# Side-chain changes in a minibinder against a chemoreceptor zinc-binding domain

The target is a chemoreceptor zinc-binding domain-containing protein from Rhodospirillales.

Target sequence: MIDISKARLVHLRWLLQLEKKIRHESAPALESCRTCELGKWIYSEALEKYSAYPEISFLEKRHRHFHETADILVKLFSERNFVEAEVALDELKRDSQDLIFMLTMFEYRYTGFNETS

Starting binder sequence: QSIPEMLAQLSPPQRRMLIRFLGEIRALGEDEKAEAGVEEDPELDADFEEARAGIARTFAEQQAAYQAAQ

The two are predicted to dock like this:
Amino acid sequence: MIDISKARLVHLRWLLQLEKKIRHESAPALESCRTCELGKWIYSEALEKYSAYPEISFLEKRHRHFHETADILVKLFSERNFVEAEVALDELKRDSQDLIFMLTMFEYRYTGFNETS
Amino acid sequence: QSIPEMLAQLSPPQRRMLIRFLGEIRALGEDEKAEAGVEEDPELDADFEEARAGIARTFAEQQAAYQAAQ
Repeated sequence: MIDISKARLVHLRWLLQLEKKIRHESAPALESCRTCELGKWIYSEALEKYSAYPEISFLEKRHRHFHETADILVKLFSERNFVEAEVALDELKRDSQDLIFMLTMFEYRYTGFNETS
Repeated sequence: QSIPEMLAQLSPPQRRMLIRFLGEIRALGEDEKAEAGVEEDPELDADFEEARAGIARTFAEQQAAYQAAQ
């Protein structure tokens, strides 16, 4: 079982650290969408357990896009294409905001549903 | 089901959960400064405030989209 509250903070911290590293021209190491803690939960448990709820499919797609955008950002940075890297960073921030929103709504529905069992 | 439809089902406790999370983001920023051994980091503070504002804007936009669809 994942701690959804912690998963939101971990993803936000990761984004902000990546932004800081880009600003200071560091080359960060990236986790894949399958190896981060949220991704492990999505692919090992959530997609099957919550398959009846379209919210989980949307969450998976947005989380995968977040990691794909992060990969693009790092590649653009390594190629010294800073104009396009800034565009990718802006998209990554939007993905993070949407992920946080989706996780918050999912946690409420999941927690409220479990209280009745 | 769309995100605006999910918002339509939110109660005041759910909204309070979001507000609590915004406070957790502020606390995370203070933890980052403590780990770095600095008392002040205006660049870091600006990044965290931008994140908090973006999250709040996303929730407001989703609530407005739901209300417009009613």

All structures and binding outcomes here are computed predictions, not measurements.

## The binder's helices and first loop

The first candidate changes the binder's leucine 10 to lysine, methionine 17 to glutamine and phenylalanine 21 to tyrosine, and it ranks worse than the start. Leu10 is a loop residue with no stable target contact. On helix 2, Met17 rests against target Glu107 and Tyr108, and Phe21 against target Arg8, Leu9 and Ile100. The variant cannot be placed reliably. Making those two helix positions more polar may be the cost, but no change is isolated.

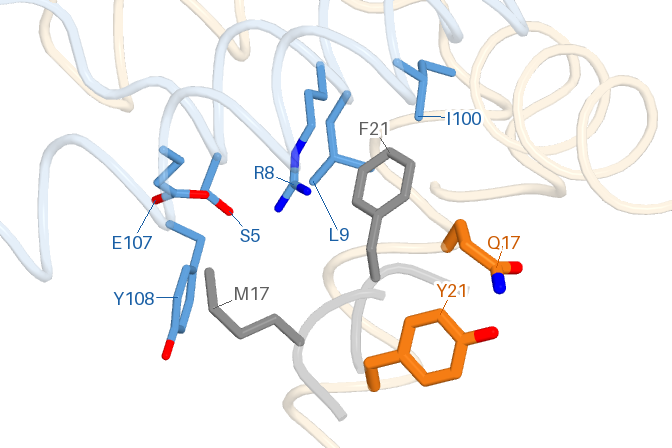
Phenylalanine 21 to tyrosine and methionine 17 to glutamine, overlaid on the earlier pose, with old side chains gray, new ones orange and target residues, including Leu9 and Tyr108, blue. These views use one predicted model apiece and draw its polar contacts as dashes; the text counts only contacts that most of the models share.

Changing aspartate 47 to valine, isoleucine 55 to serine and phenylalanine 59 to methionine, all on helix 3, is predicted to weaken binding. In the start, Asp47 forms a salt bridge with target Arg23, Ile55 meets target Ile100, and Phe59 lies against target Phe101 and Thr104. No dependable pose emerges for the variant, so blaming lost hydrophobic surface at 55 and 59 is only an inference.

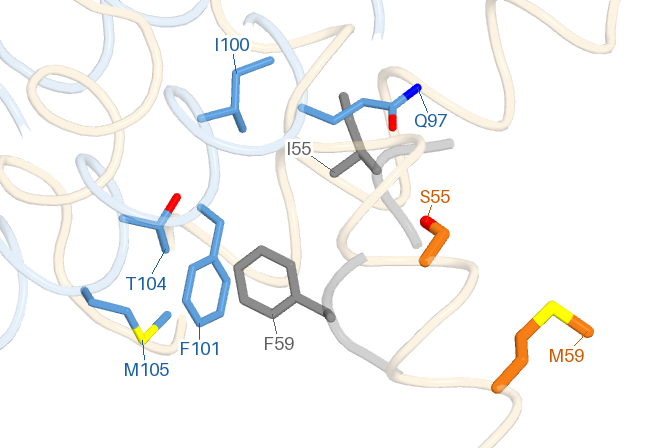
Phenylalanine 59 to methionine and isoleucine 55 to serine, overlaid on the earlier pose near target Ile100, Phe101 and Thr104.

Serine 11 to glutamine leaves the ranking about the same. The loop serine only grazes target Tyr108, and the glutamine finds no lasting partner, so there seems little to gain or lose. The start remains the running best.

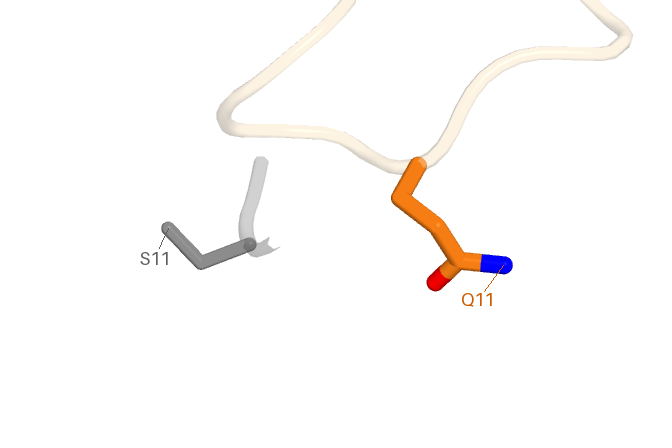
Serine 11 to glutamine, with the old binder overlaid on the new pose and no target residue near enough to draw.

The next candidate combines methionine 6 to isoleucine, glutamine 14 to tryptophan and threonine 58 to methionine, and it ranks worse. Met6 on helix 1 and Gln14 on helix 2 have no consistent target contacts, while Thr58 on helix 3 sits against target Gln97 and Phe101. Added bulk could crowd the interface, but the new pose is too uncertain to say.

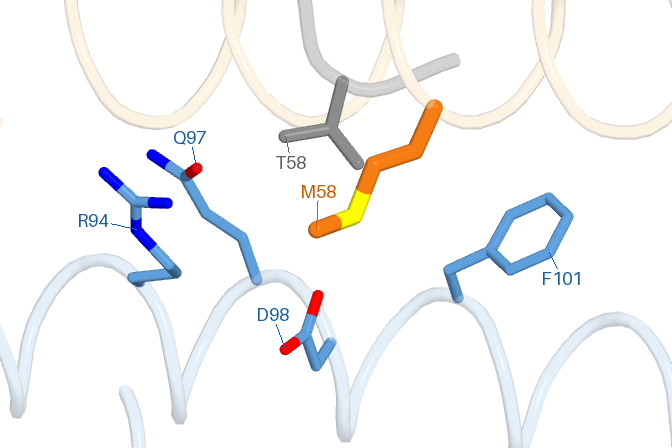
Threonine 58 to methionine beside target Gln97, Asp98 and Phe101.

With phenylalanine 48 to methionine alone, predicted binding weakens. The helix 3 ring leans on target Leu16, and the methionine variant has no trustworthy placement. A flexible chain may support this spot, or the binder's own fold, less well than a stiffer side chain does.

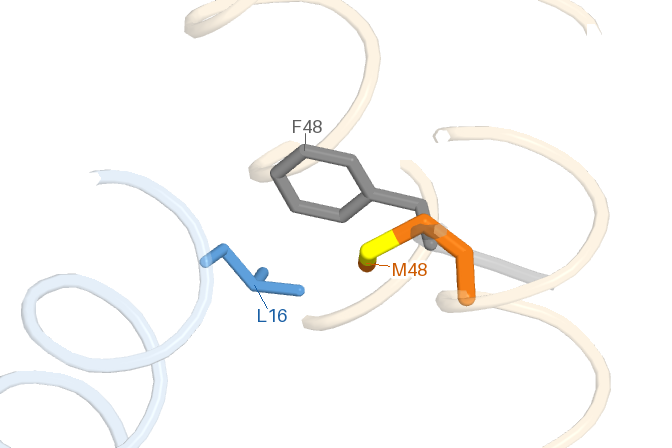
Phenylalanine 48 to methionine beside target Leu16.

Glutamine 14 to leucine ranks far better. Where the glutamine has no regular partner, the leucine reaches from helix 2 to target Met105. Elsewhere, binder Phe59 gains contact with target Ile100, and binder Thr58 leaves target Phe101. Leucine favors helices and is a good nonpolar match for methionine, so it probably extends the buried hydrophobic surface. This candidate becomes the running best.

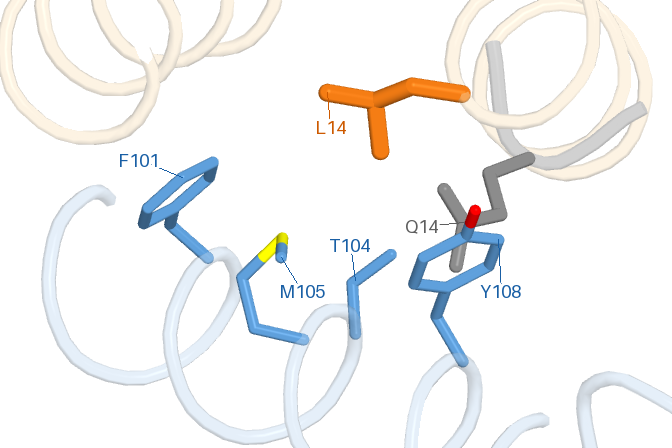
Glutamine 14 to leucine among target Phe101, Thr104, Met105 and Tyr108.

## Around target Arg13, Gln97 and Glu19

With Leu14 carried forward, leucine 28 to tyrosine is predicted to weaken binding. Both side chains lie against target Arg13 from helix 2, so the larger ring finds no new partner, while binder Glu43 loses its packing against target Arg23. The ring may fit less neatly, though the contacts explain little here.

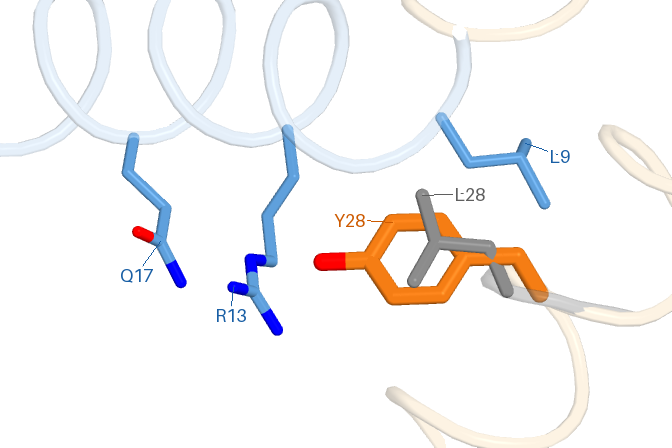
Leucine 28 to tyrosine near target Leu9, Arg13 and Gln17.

Glycine 54 to leucine, on helix 3, ranks far worse. The glycine just brushes target Gln97, whereas the leucine presses against it. Binder Glu24 gains a hydrogen bond to target Ser5, but binder Glu43 loses both its packing and its salt bridge with target Arg23. These distant shifts suggest that glycine allows a close approach, and that leucine wedges the helix out of position.

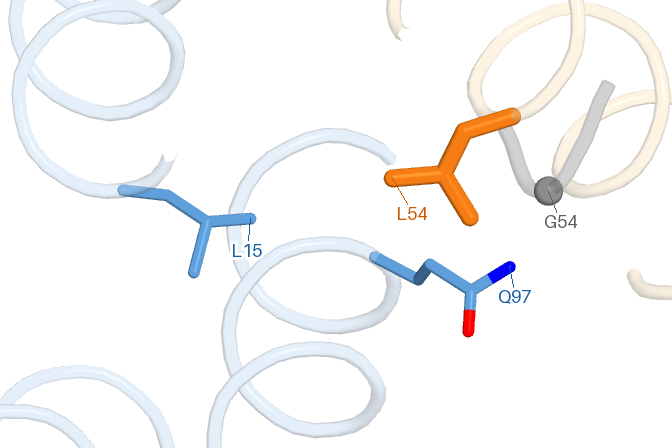
Glycine 54 to leucine near target Leu15 and Gln97.

Aspartate 47 to methionine is predicted to strengthen binding. The aspartate pairs with target Arg23 but also sits near the like charge of target Glu19. Methionine instead lies across target Leu16, Glu19 and Lys20. Long charged side chains have nonpolar stems, and covering them while removing a repulsion plausibly outweighs losing the salt bridges from binder Asp47 and Glu43 to target Arg23. Met47 joins Leu14 in the running best.

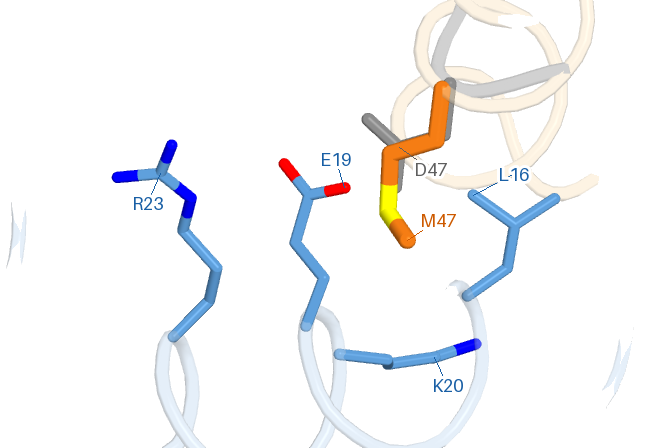
Aspartate 47 to methionine among target Leu16, Glu19, Lys20 and Arg23.

## The target's Phe101 and Leu16 surfaces

Predicted binding falls sharply with phenylalanine 59 to histidine. In the running best, the phenyl ring spans target Ile100, Phe101 and Thr104, and with histidine the binder has no convincing pose. The smaller, more polar ring is probably a poor match for this largely hydrophobic patch, since burying its nitrogens without hydrogen-bond partners is costly.

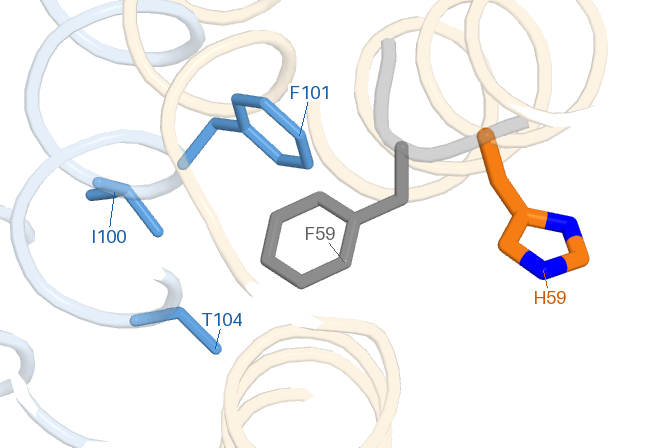
Phenylalanine 59 to histidine, overlaid on the earlier pose beside target Ile100, Phe101 and Thr104.

Together, glutamate 32 to methionine, phenylalanine 48 to isoleucine and glutamine 67 to glutamate rank better. On helix 2, position 32 trades a salt bridge with target Arg13 for packing against both Arg13 and Leu16. Binder Ile48 only skims that leucine, binder Ala51 loses contact with it, and position 67 has no persistent partner before or after. Binder Leu28 also reaches target Leu12, and binder Glu43 pairs with target Lys20. Met32 may take over some coverage from the old phenylalanine, but credit cannot be assigned. All three changes enter the running best.

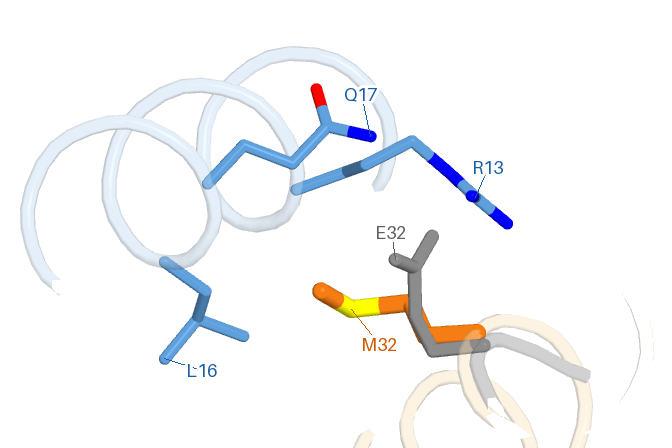
Glutamate 32 to methionine beside target Arg13, Leu16 and Gln17.

A candidate with isoleucine 25 to tyrosine, aspartate 31 to tryptophan and phenylalanine 59 to tyrosine ranks far worse. On helix 2, Tyr25 keeps the contact with target Leu12, and Trp31 settles against target Arg13, which the aspartate hardly reaches. Tyr59 adds a hydrogen bond to target Thr104 but leaves Ile100, and binder Phe21 comes off target Leu9. The combined bulk seems to disturb the existing hydrophobic fit.

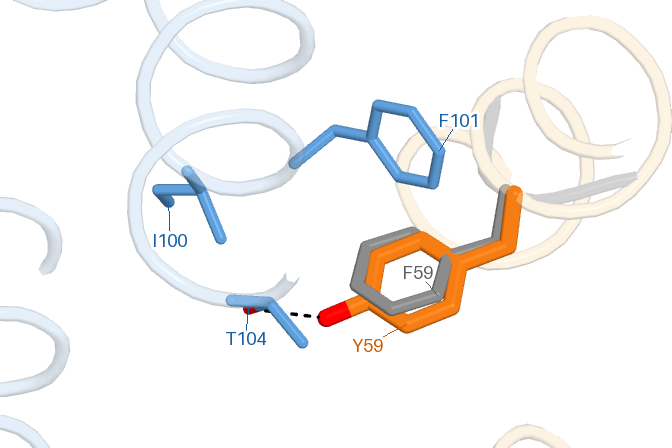
Phenylalanine 59 to tyrosine beside target Ile100, Phe101 and Thr104.

## Helix 2 and target Tyr108

Methionine 17 to valine, phenylalanine 21 to methionine and methionine 32 to histidine are jointly predicted to weaken binding. Met17 reaches target Thr104, Glu107 and Tyr108, whereas the short valine makes only glancing contact with target Arg8 and Thr104. Met21 keeps the ring's partners, and His32 shifts from target Arg13 and Leu16 to Lys20. Among other rearrangements, binder Tyr66 leaves target Phe101 and hydrogen-bonds to target Arg109. Lost packing at 17 and 32 is a plausible cause, though neither change is tested alone.

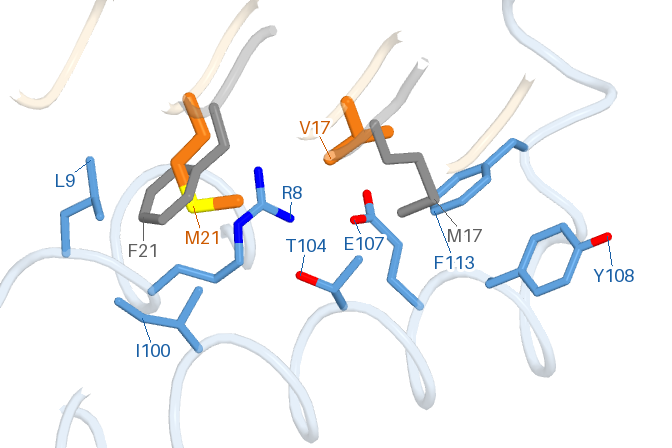
Phenylalanine 21 to methionine and methionine 17 to valine near target Arg8, Leu9, Ile100 and Tyr108.

Serine 2 to threonine, proline 13 to arginine and glutamine 63 to glutamate make no appreciable difference to the ranking. Position 2, in a loop, remains without a firm contact, and position 63 on helix 3 stays at the fringe of target Phe101. Arg13 on the binder's helix 2 keeps the proline's packing against target Tyr108, adding hydrogen bonds to that residue's backbone and to target Thr111, plus a salt bridge with target Glu115. The changes are not kept.

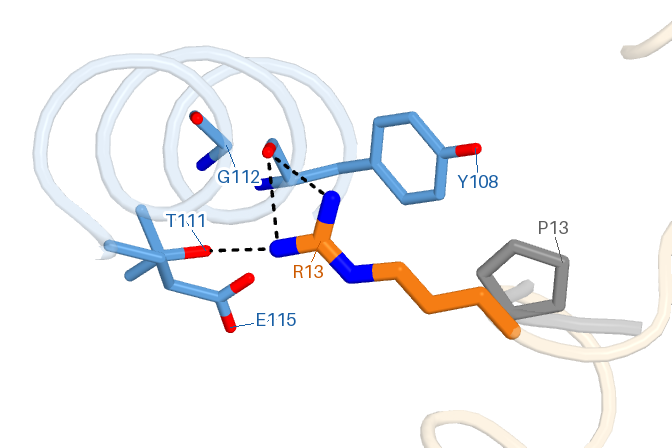
Proline 13 to arginine near target Tyr108, Thr111 and Glu115.

Proline 13 to arginine by itself also ranks about level with the running best. The hydrogen bonds to target Tyr108 and Thr111 recur without the salt bridge, and binder Leu14 gains contact with Tyr108. This argues against the previous candidate's other changes masking a benefit. The new polar contacts may simply repay the cost of shedding water and ordering a long side chain.

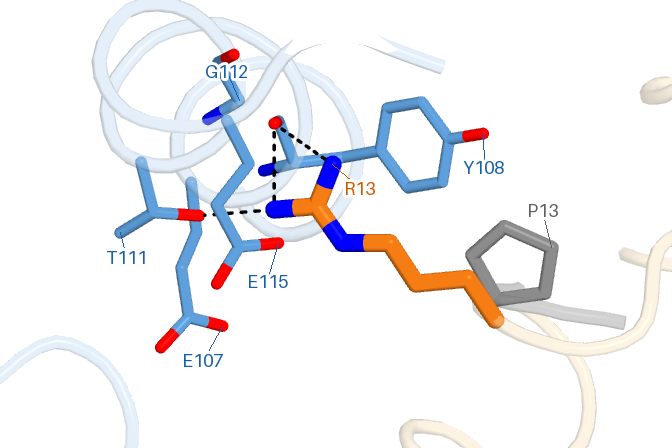
Proline 13 to arginine near target Glu107, Tyr108 and Thr111.

## The charged flank and helix 3

Predicted binding is essentially unchanged by glutamate 24 to aspartate, glutamate 35 to alanine and methionine 47 to lysine. On helix 2, Asp24 still touches target Leu9 but loses the hydrogen bond to target Ser5, and Ala35 gives up the salt bridge with target Arg13. Lys47 trades methionine's broad packing for a salt bridge and contact with target Glu19, close to the target's positive Arg23 and Lys93. Gains and losses may cancel, or each may be small. The running best stands.

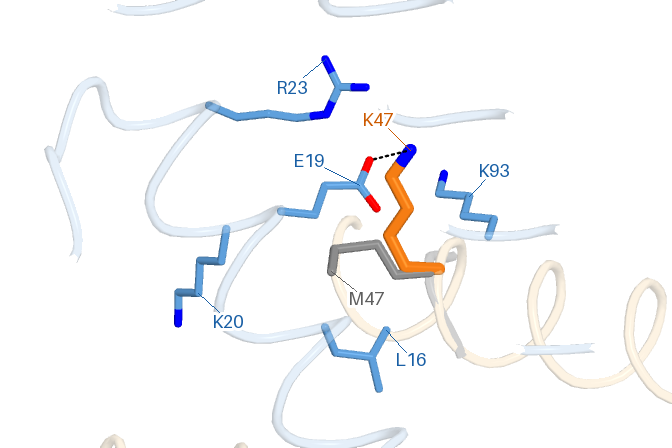
Methionine 47 to lysine among target Leu16, Glu19, Arg23 and Lys93.

Phenylalanine 59 to isoleucine ranks worse. Isoleucine still meets target Phe101 and Thr104 but no longer Ile100. Elsewhere, binder Met17 gains target Phe113, while binder Pro13 loses target Tyr108. Hydrophobicity alone seems insufficient at 59, where the reach and flat shape of the phenyl ring probably matter too.

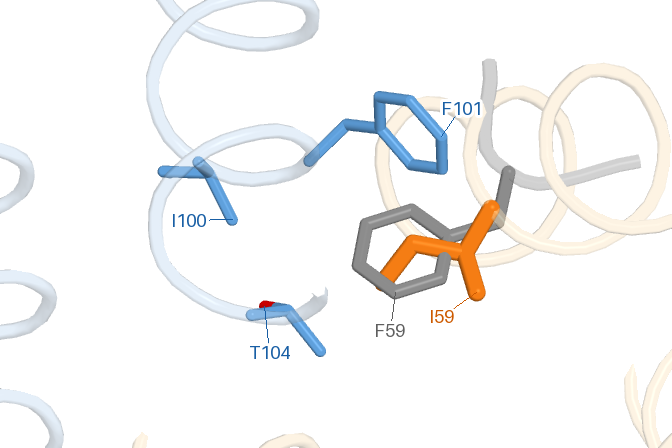
Phenylalanine 59 to isoleucine beside target Ile100, Phe101 and Thr104.

## The whole interface

The best design overall carries glutamine 14 to leucine, glutamate 32 to methionine, aspartate 47 to methionine, phenylalanine 48 to isoleucine and glutamine 67 to glutamate. It ranks far better than the start, and its interface is predicted with confidence.

Final binder sequence: QSIPEMLAQLSPPLRRMLIRFLGEIRALGEDMKAEAGVEEDPELDAMIEEARAGIARTFAEQQAAYEAAQ

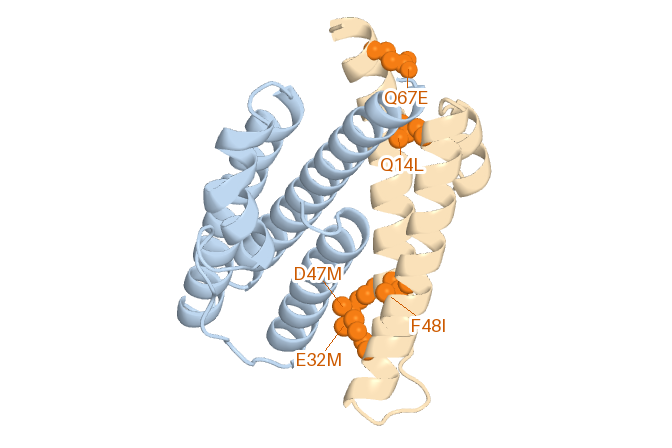
The final complex, with the target pale blue, the binder pale orange and side chains that differ from the start as orange spheres.

The predictions favor a binder whose second and third helices present a closely fitted nonpolar face. The clearest preferences come from single changes: leucine at 14 against target Met105, phenylalanine at 59 across target Ile100, Phe101 and Thr104, and methionine over aspartate at 47 beside target Leu16, Glu19 and Lys20. Leucine also outranks tyrosine at 28.

Binder Met17, Phe21, Ile25 and Ile55 fill out that face, and Met32 with Ile48 is a workable pairing near target Leu16, although the evidence for these comes from combined changes. Salt bridges and hydrogen bonds surround the face, but adding them at binder position 13 brings no clear predicted gain, and some can be traded for packing.

The predictions disfavor bulk at binder Gly54, methionine in place of Phe48, an acidic residue at 47 next to target Glu19, and a smaller or more polar side chain at 59. They reward hydrophobic contact where there is room for it and the existing fit is largely preserved.